Designing a minibinder for a Streptomycetaceae serine/threonine protein kinase

Target sequence: MGDVGVDLIRLGAGDCGGRLRVLGRHRPGRSAYHDHLDAEVVVTSGFANGRLRLRLSPEDLDDWGAALGELGAGHDVRWLPGNEIRVEVDRRFSVPVPVVTVTDEEASASSVRVWLDVGDGWVEELRGRYLRVRETWPNEVVAGPRPRS

Starting binder sequence: MSVREKVYYVYGMTKFVLRRYGRDELIDEAERRAQEILEKSKTSDEDEAFKEFVDYAKKMIFSVRRASQ

Predicted starting complex, target first:
């Protein structure tokens, strides 16, 4: 459709929100990285703007799927622990204002934390986006040599 | 977190939503409710007082969101 990528995360509205958009396969074809996806995170508020690129492995996507289960159960999630770029979503006392923190220890050595206004069913909406990303770029068996770093 | 810190945090979230929906006139009410809860917490179960404030905050937030449709 006219959209270059597919949003895995889209929370908040207008100029105050957070988005993670999957752009496509990182190294399509014969490499072990065929199923890795390039993505972009954008966090915007009236005060701060953050933008960064990252690569998501199939395991990272599986972990996000599990995190959505935890979010639906009312728990906080920490996605991409141990990575230089990390995403946290906090359910702060069951008040329907999730708090998203994106940390970048690669280039800027900083983080951005924003409170987000979300509609009812926001976790279900995220699950739908997750399914669409996985349908758009399914894991594929690439015939070839064993994975290389 | 103390009950005071938790109440102010939830109050801040409530104020954030009130401002986003142009309902700044309700901020004084939310602050008065927070102060009432803090006073109540000195003489009663802190967890119950905080839960009462969370319920208030959720109702306020859902109300202003619904009214904006």
């Amino acid at each position: 459709m006219g959209d270059v990528g597919v949003d895995l995360i889209r929370l908040g509205a207008g100029d105050c929100g957070g988005r993670l958009r999957v752009l496509g396969r990182h190294r399509p074809g014969r490499s072990a990285y065929h199923d890795h996806l390039d993505a972009e995170v954008v966090v915007t508020s009236g005060f701060a703007n953050g933008r960064l690129r990252l690569r998501l492995s199939p395991e990272d996507l599986d972990d996000w799927g599990a995190a959505l289960g935890e979010l639906g159960a009312g728990h906080d999630v920490r996605w991409l622990p141990g990575n230089e770029i990390r995403v946290e979503v906090d359910r702060r006392f069951s008040v329907p204002v999730p708090v998203v923190t994106v940390t970048d220890e690669e280039a800027s050595a900083s983080s951005v934390r924003v409170w987000l206004d979300v509609g009812d069913g926001w976790v279900e909406e995220l699950r739908g986006r997750y399914l669409r990303v996985r349908e758009t770029w399914p894991n594929e068996v690439v015939a070839g040599p064993r994975p290389r770093s | 977190m103390s009950v005071r810190e938790k109440v102010y945090y939830v109050y801040g979230m409530t104020k954030f939503v009130l401002r986003r929906y142009g309902r700044d006139e309700l901020i004084d009410e939310a602050e008065r409710r927070a102060q009432e809860i803090l006073e109540k917490s000195k003489t009663s179960d802190e967890d119950e007082a905080f839960k009462e404030f969370v319920d208030y905050a959720k109702k306020m937030i859902f109300s202003v969101r619904r009214a904006s449709q």

All structures and outcomes here are computed predictions, and no binding has been measured in an experiment.

1. How does the starting binder fare with T43V in helix 2 and R65W in helix 3? It ranks worse, so the start remains the running best. Position 43 has no stable contact either way. R65 hydrogen-bonds to the backbone of target P96 and V118 and forms a salt bridge with D117. W65 instead touches P96 and G119 and hydrogen-bonds to D117. Losing the charge pair may matter, but the edits cannot be separated.

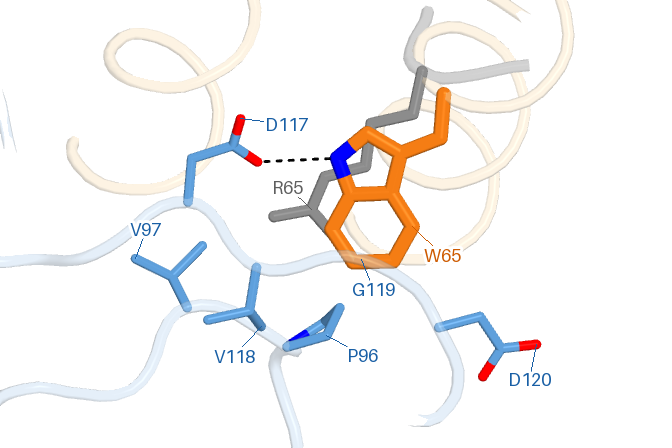
Binder edit R65W near target P96, D117, V118 and G119, with the old side chain gray, the new one orange and target residues blue. The close-ups each come from a single predicted structure, whose polar contacts are dashed; some don't hold up in repeat predictions, and the text doesn't count them.

2. What do M13A and R20T, both in helix 1, do? The variant ranks better, and both edits enter the running best. M13 touches target R92, V95, V97 and W115, while the smaller alanine keeps only V97 and W115, perhaps letting the helix sit more comfortably. T20 rests against target D117, which R20 only grazes.

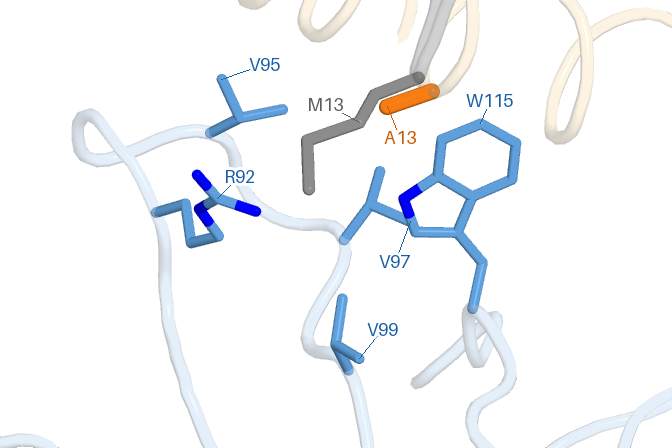
M13A beside target R92, V95, V97 and W115.

3. What if T20R restores the arginine? The ranking is about level, and T20 stays. R20 touches target D117 and gains a salt bridge with D15, but binder Y9 loses its hold on target W115. Since either residue serves at position 20, M13A probably accounts for the previous gain.

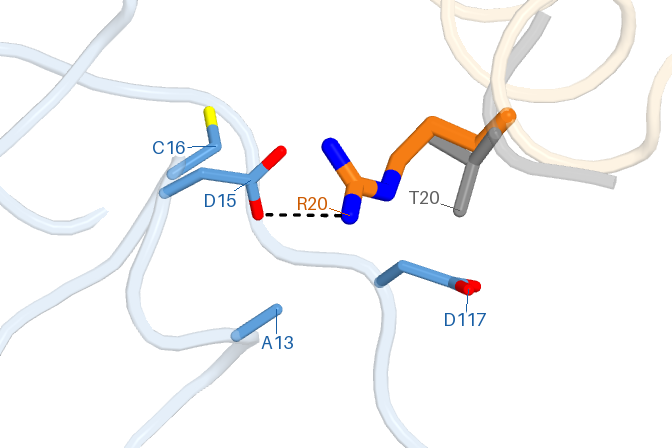
T20R beside target D15 and D117.

4. How does Y9D in helix 1 compare? It is inferior by the score. Y9 lies against target R92, F93 and W115 and hydrogen-bonds to W115. Aspartate reaches only R92, forming a salt bridge, and binder A13 also loses W115. One charge pair seems a poor trade for a ring that spans three residues.

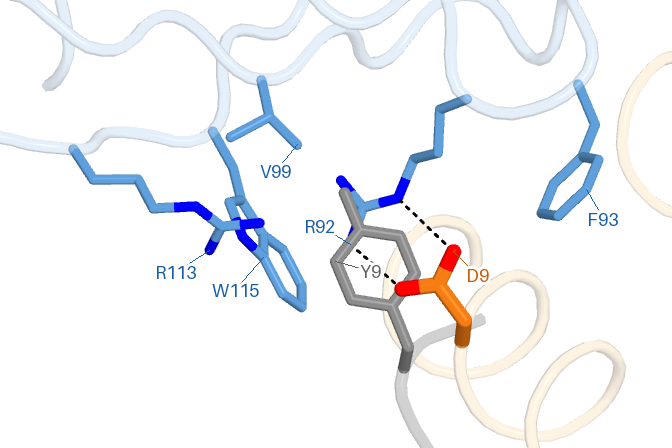
Y9D beside target R92, F93 and W115.

5. What follows from F16W in helix 1? The design ranks worse. F16 touches target C16, V97, W115, L116 and D117, and tryptophan keeps all but C16. Binder V10 also loses target F93, and T20 loses D117, suggesting that the larger ring shifts the helix.

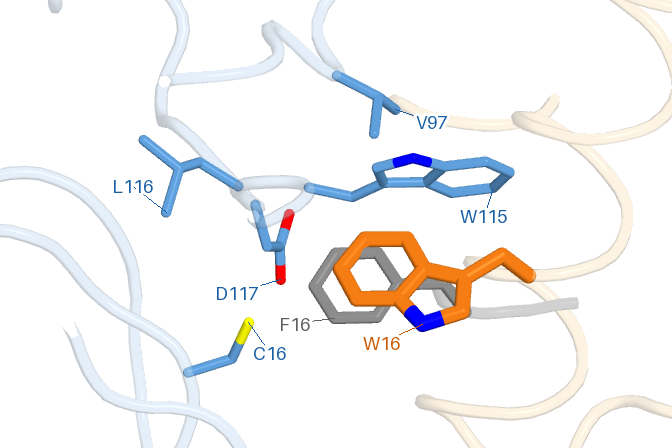
F16W among target C16, V97, W115, L116 and D117.

6. What happens with K6I and G12L in helix 1? The variant ranks far worse, and its position on the target cannot be predicted reliably. In the running best, K6 lies against target F93 and G12 just brushes W115. Leucine may crowd a spot suited to glycine, though either edit could be responsible.

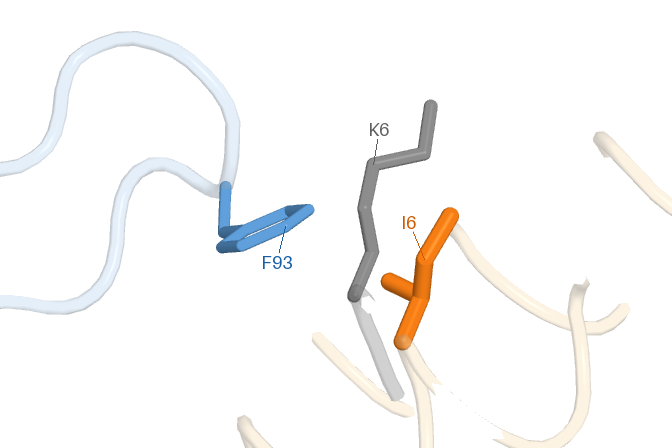
K6I beside target F93.

7. And if G12L is paired with K58R in helix 3? This is far inferior by the score, again with no dependable placement. K58 touches target S94 and P96 in the running best, and arginine preserves its charge. Suspicion falls on the shared G12L, although it is not tested alone.

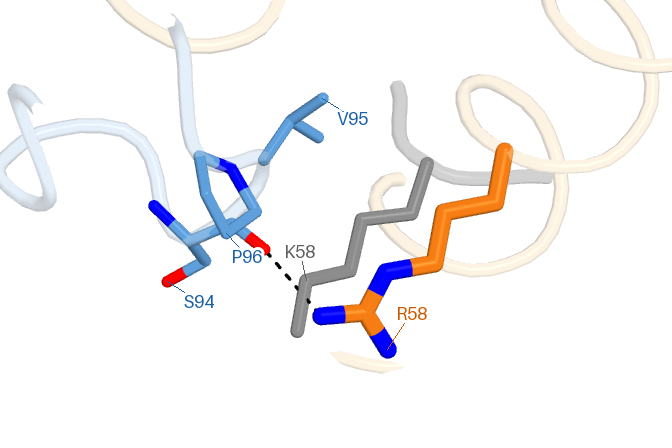
K58R beside target S94, V95 and P96.

8. Where do Y21R in helix 1 and F62Y in helix 3 leave the design? It ranks better, and the running best takes both edits. R21 replaces tyrosine's hydrogen bond to target D117 with a salt bridge, a natural match for that acid. Position 62 keeps its ring against target P96, while binder V17 gains V97 and R65 adds packing against V118. The charge pair is a plausible cause, but neither edit is isolated.

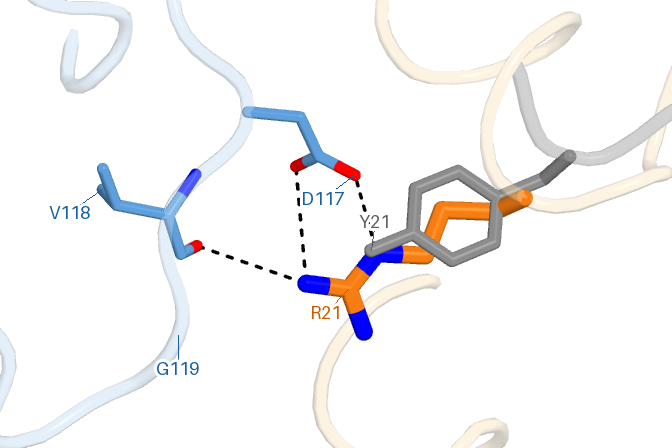
Y21R near target D117, V118 and G119.

9. What comes of F16W together with F50G in helix 3? The pair ranks far worse. W16 keeps the partners of F16, but glycine gives up the contact of F50 with target F93, and binder V17 loses V97. F16W is already unfavorable alone, and removing a ring while making helix 3 more flexible probably adds to the cost.

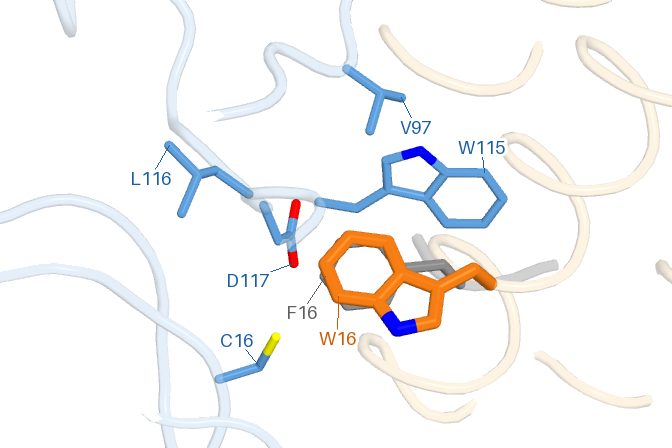
F16W with target C16, V97, W115, L116 and D117.

10. How do V3I and A13M in helix 1 compare? They rank worse. Position 3 has no lasting contact before or after. Methionine adds target V95, but binder Y9 loses its hydrogen bond to W115, V17 loses V97 and K58 loses P96. As in variant 2, position 13 appears to favor a small side chain.

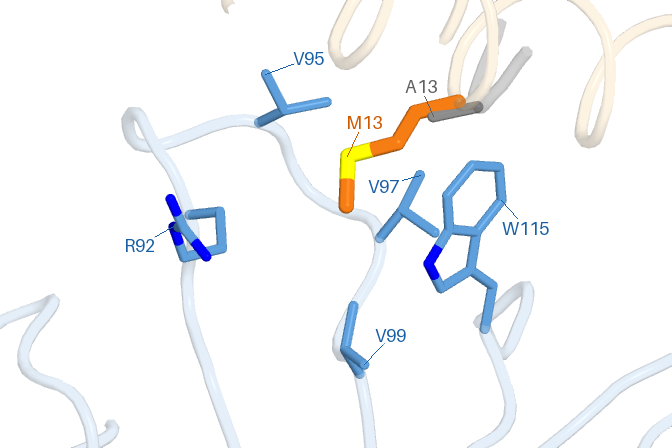
A13M beside target V95, V97 and W115.

11. What is the effect of V10K in helix 1 with R65G in helix 3? The result is far inferior by the score, with no trustworthy model of the complex. V10 normally meets target F93 and V95, a nonpolar patch ill suited to a charge. Glycine removes the side chain that bonds to target P96, D117 and V118. Either change could explain the drop.

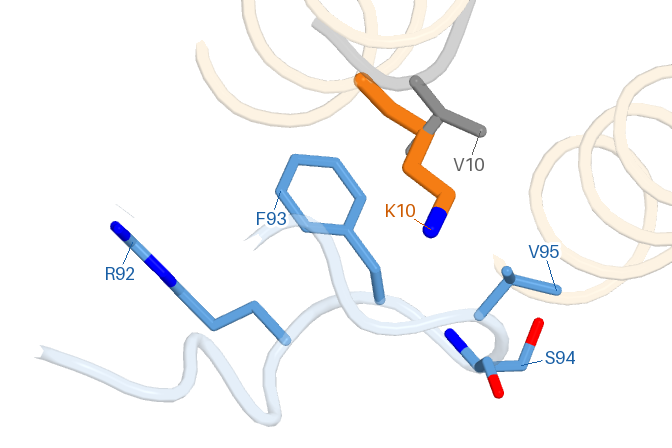
V10K near target F93 and V95.

12. What about Y62F and R65N in helix 3? The variant ranks worse. F62 touches target P96 just as Y62 does, but N65 keeps none of arginine's contacts with P96, D117 and V118. The short reach of asparagine is the likelier cause, though the lost hydroxyl may contribute.

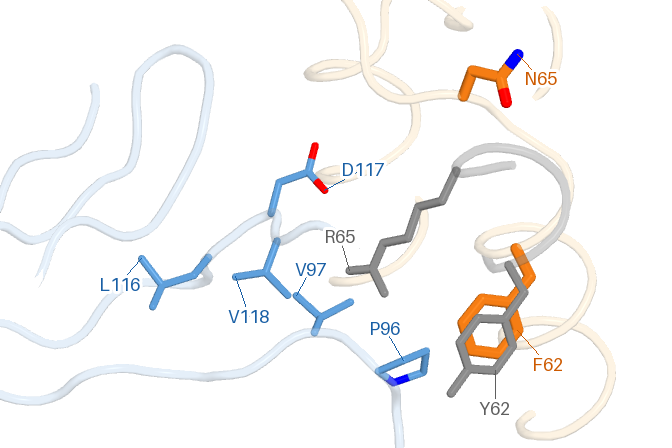
R65N and Y62F near target P96, D117 and V118.

13. How does R65W fare on its own? It is superior by the score and joins the running best. Tryptophan gives up the salt bridge and backbone hydrogen bonds, but spreads over target P96, V97, D117, V118 and G119 and hydrogen-bonds to D117. Binder I61 gains V97 as V17 loses it. Unlike variant 1, this design lacks T43V and has R21 pairing with D117, which may free position 65 for packing.

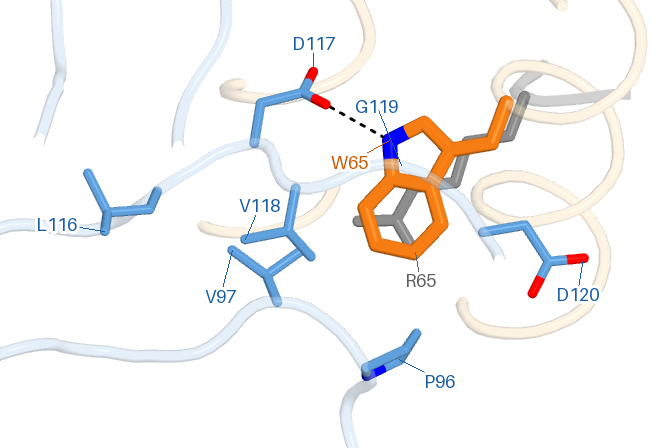
R65W against target P96, V97, D117, V118 and G119.

14. What do G12L and V17T in helix 1 bring? The design ranks far worse. Like glycine, L12 only skims target W115. T17 grazes D117 but drops valine's faint touch on V97, and binder W65 loses packing against D117. These small shifts do not explain so large a fall, but every variant carrying G12L fares badly.

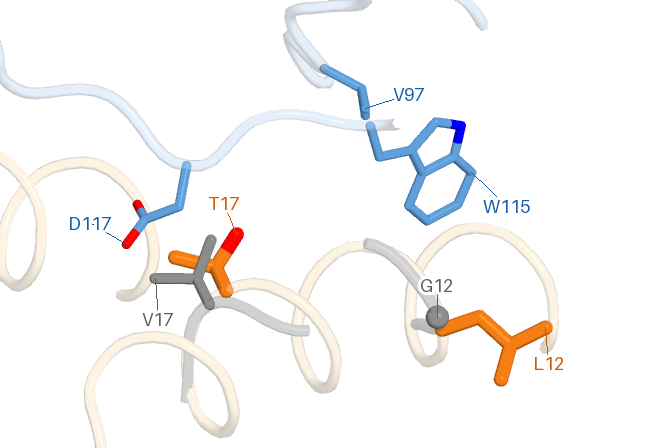
V17T and G12L near target V97, W115 and D117.

15. How does the binder respond to K6E in helix 1 and I61S in helix 3? It ranks far worse, and the prediction settles on no reliable arrangement. K6E reverses a charge beside target F93, while I61S puts a small polar group where isoleucine covers P96 and V97. Lost nonpolar packing is a reasonable guess, but the two effects are entangled.

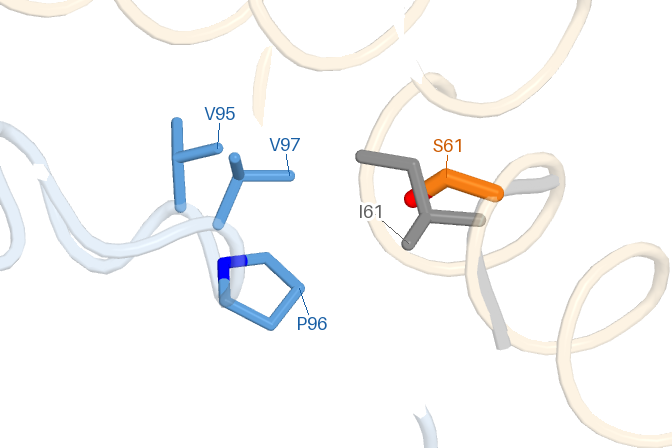
I61S near target V95, P96 and V97, with the variant overlaid on the earlier design's pose.

16. What if Y9F and F16Y move a hydroxyl between two rings of helix 1? The swap is far inferior by the score. F9 still touches target R92, F93 and W115 but cannot hydrogen-bond to W115, and Y16 loses V97. Binder V17 gains D117 and W65 gains D120, without making up the difference. The hydroxyl may be useful at 9, unwelcome at 16, or both.

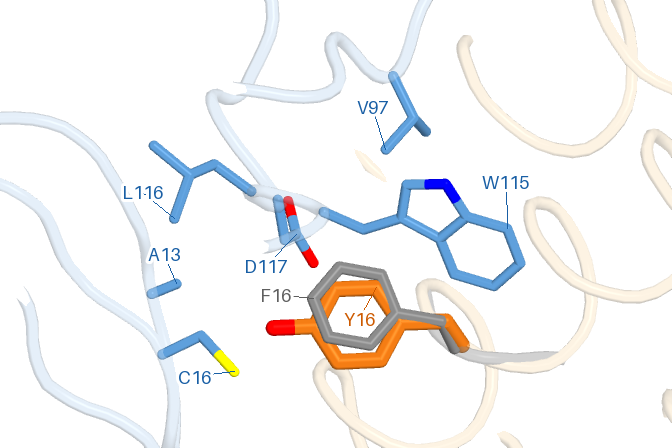
F16Y among target C16, V97, W115, L116 and D117.

17. What results from I61L in helix 3 and Q69N at the binder's C-terminus? The variant ranks worse. Leucine keeps target P96 and V97, but the shorter N69 loses glutamine's hydrogen bond to the D120 backbone. Binder V17 gains V97 and D117, while W65 loses packing against D117 and V118. Both shape and reach may matter here.

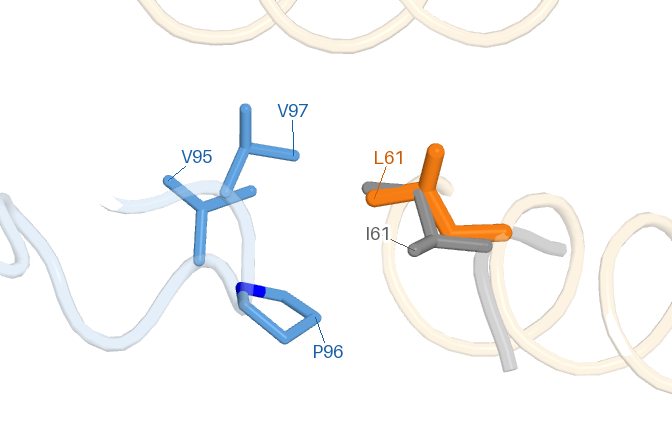
I61L beside target V95, P96 and V97.

The overall best is variant 13, which carries M13A, R20T, Y21R, F62Y and R65W. It ranks far better than the start, and its interface is predicted with confidence.

Final binder sequence: MSVREKVYYVYGATKFVLRTRGRDELIDEAERRAQEILEKSKTSDEDEAFKEFVDYAKKMIYSVWRASQ

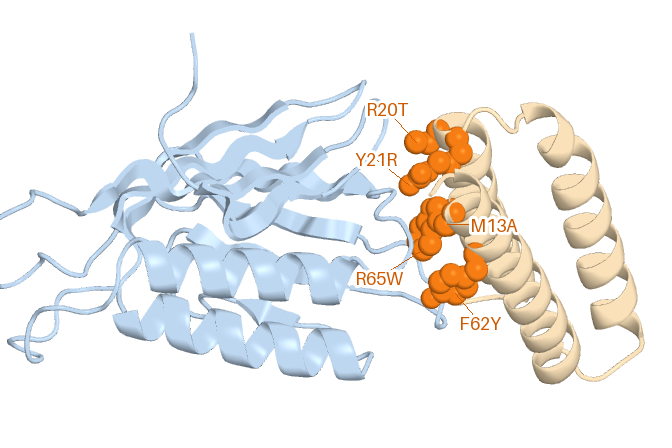
The final complex, with the target pale blue, the binder pale orange and side chains that differ from the start as orange spheres.

The predictions favor a binder whose first and third helices cover the target's R92–V97 loop, strand residue W115 and the loop that follows it. In helix 1, they favor tyrosine at 9 to pack and hydrogen-bond with target W115, small alanine at 13, and phenylalanine at 16 rather than a larger ring. Position 20 accepts threonine or arginine. Target D117 appears well served by arginine at 21, with tryptophan at 65 covering the neighboring loops.

Evidence from paired edits is less certain, but supports keeping binder K6, V10 and F50 around target F93, I61 and an aromatic residue at 62 against P96, and Q69 within reach of D120. The changes to avoid are bulk at 12 or 13, short side chains at 65, and charged or small polar groups in place of the rings and nonpolar residues that carry the interface.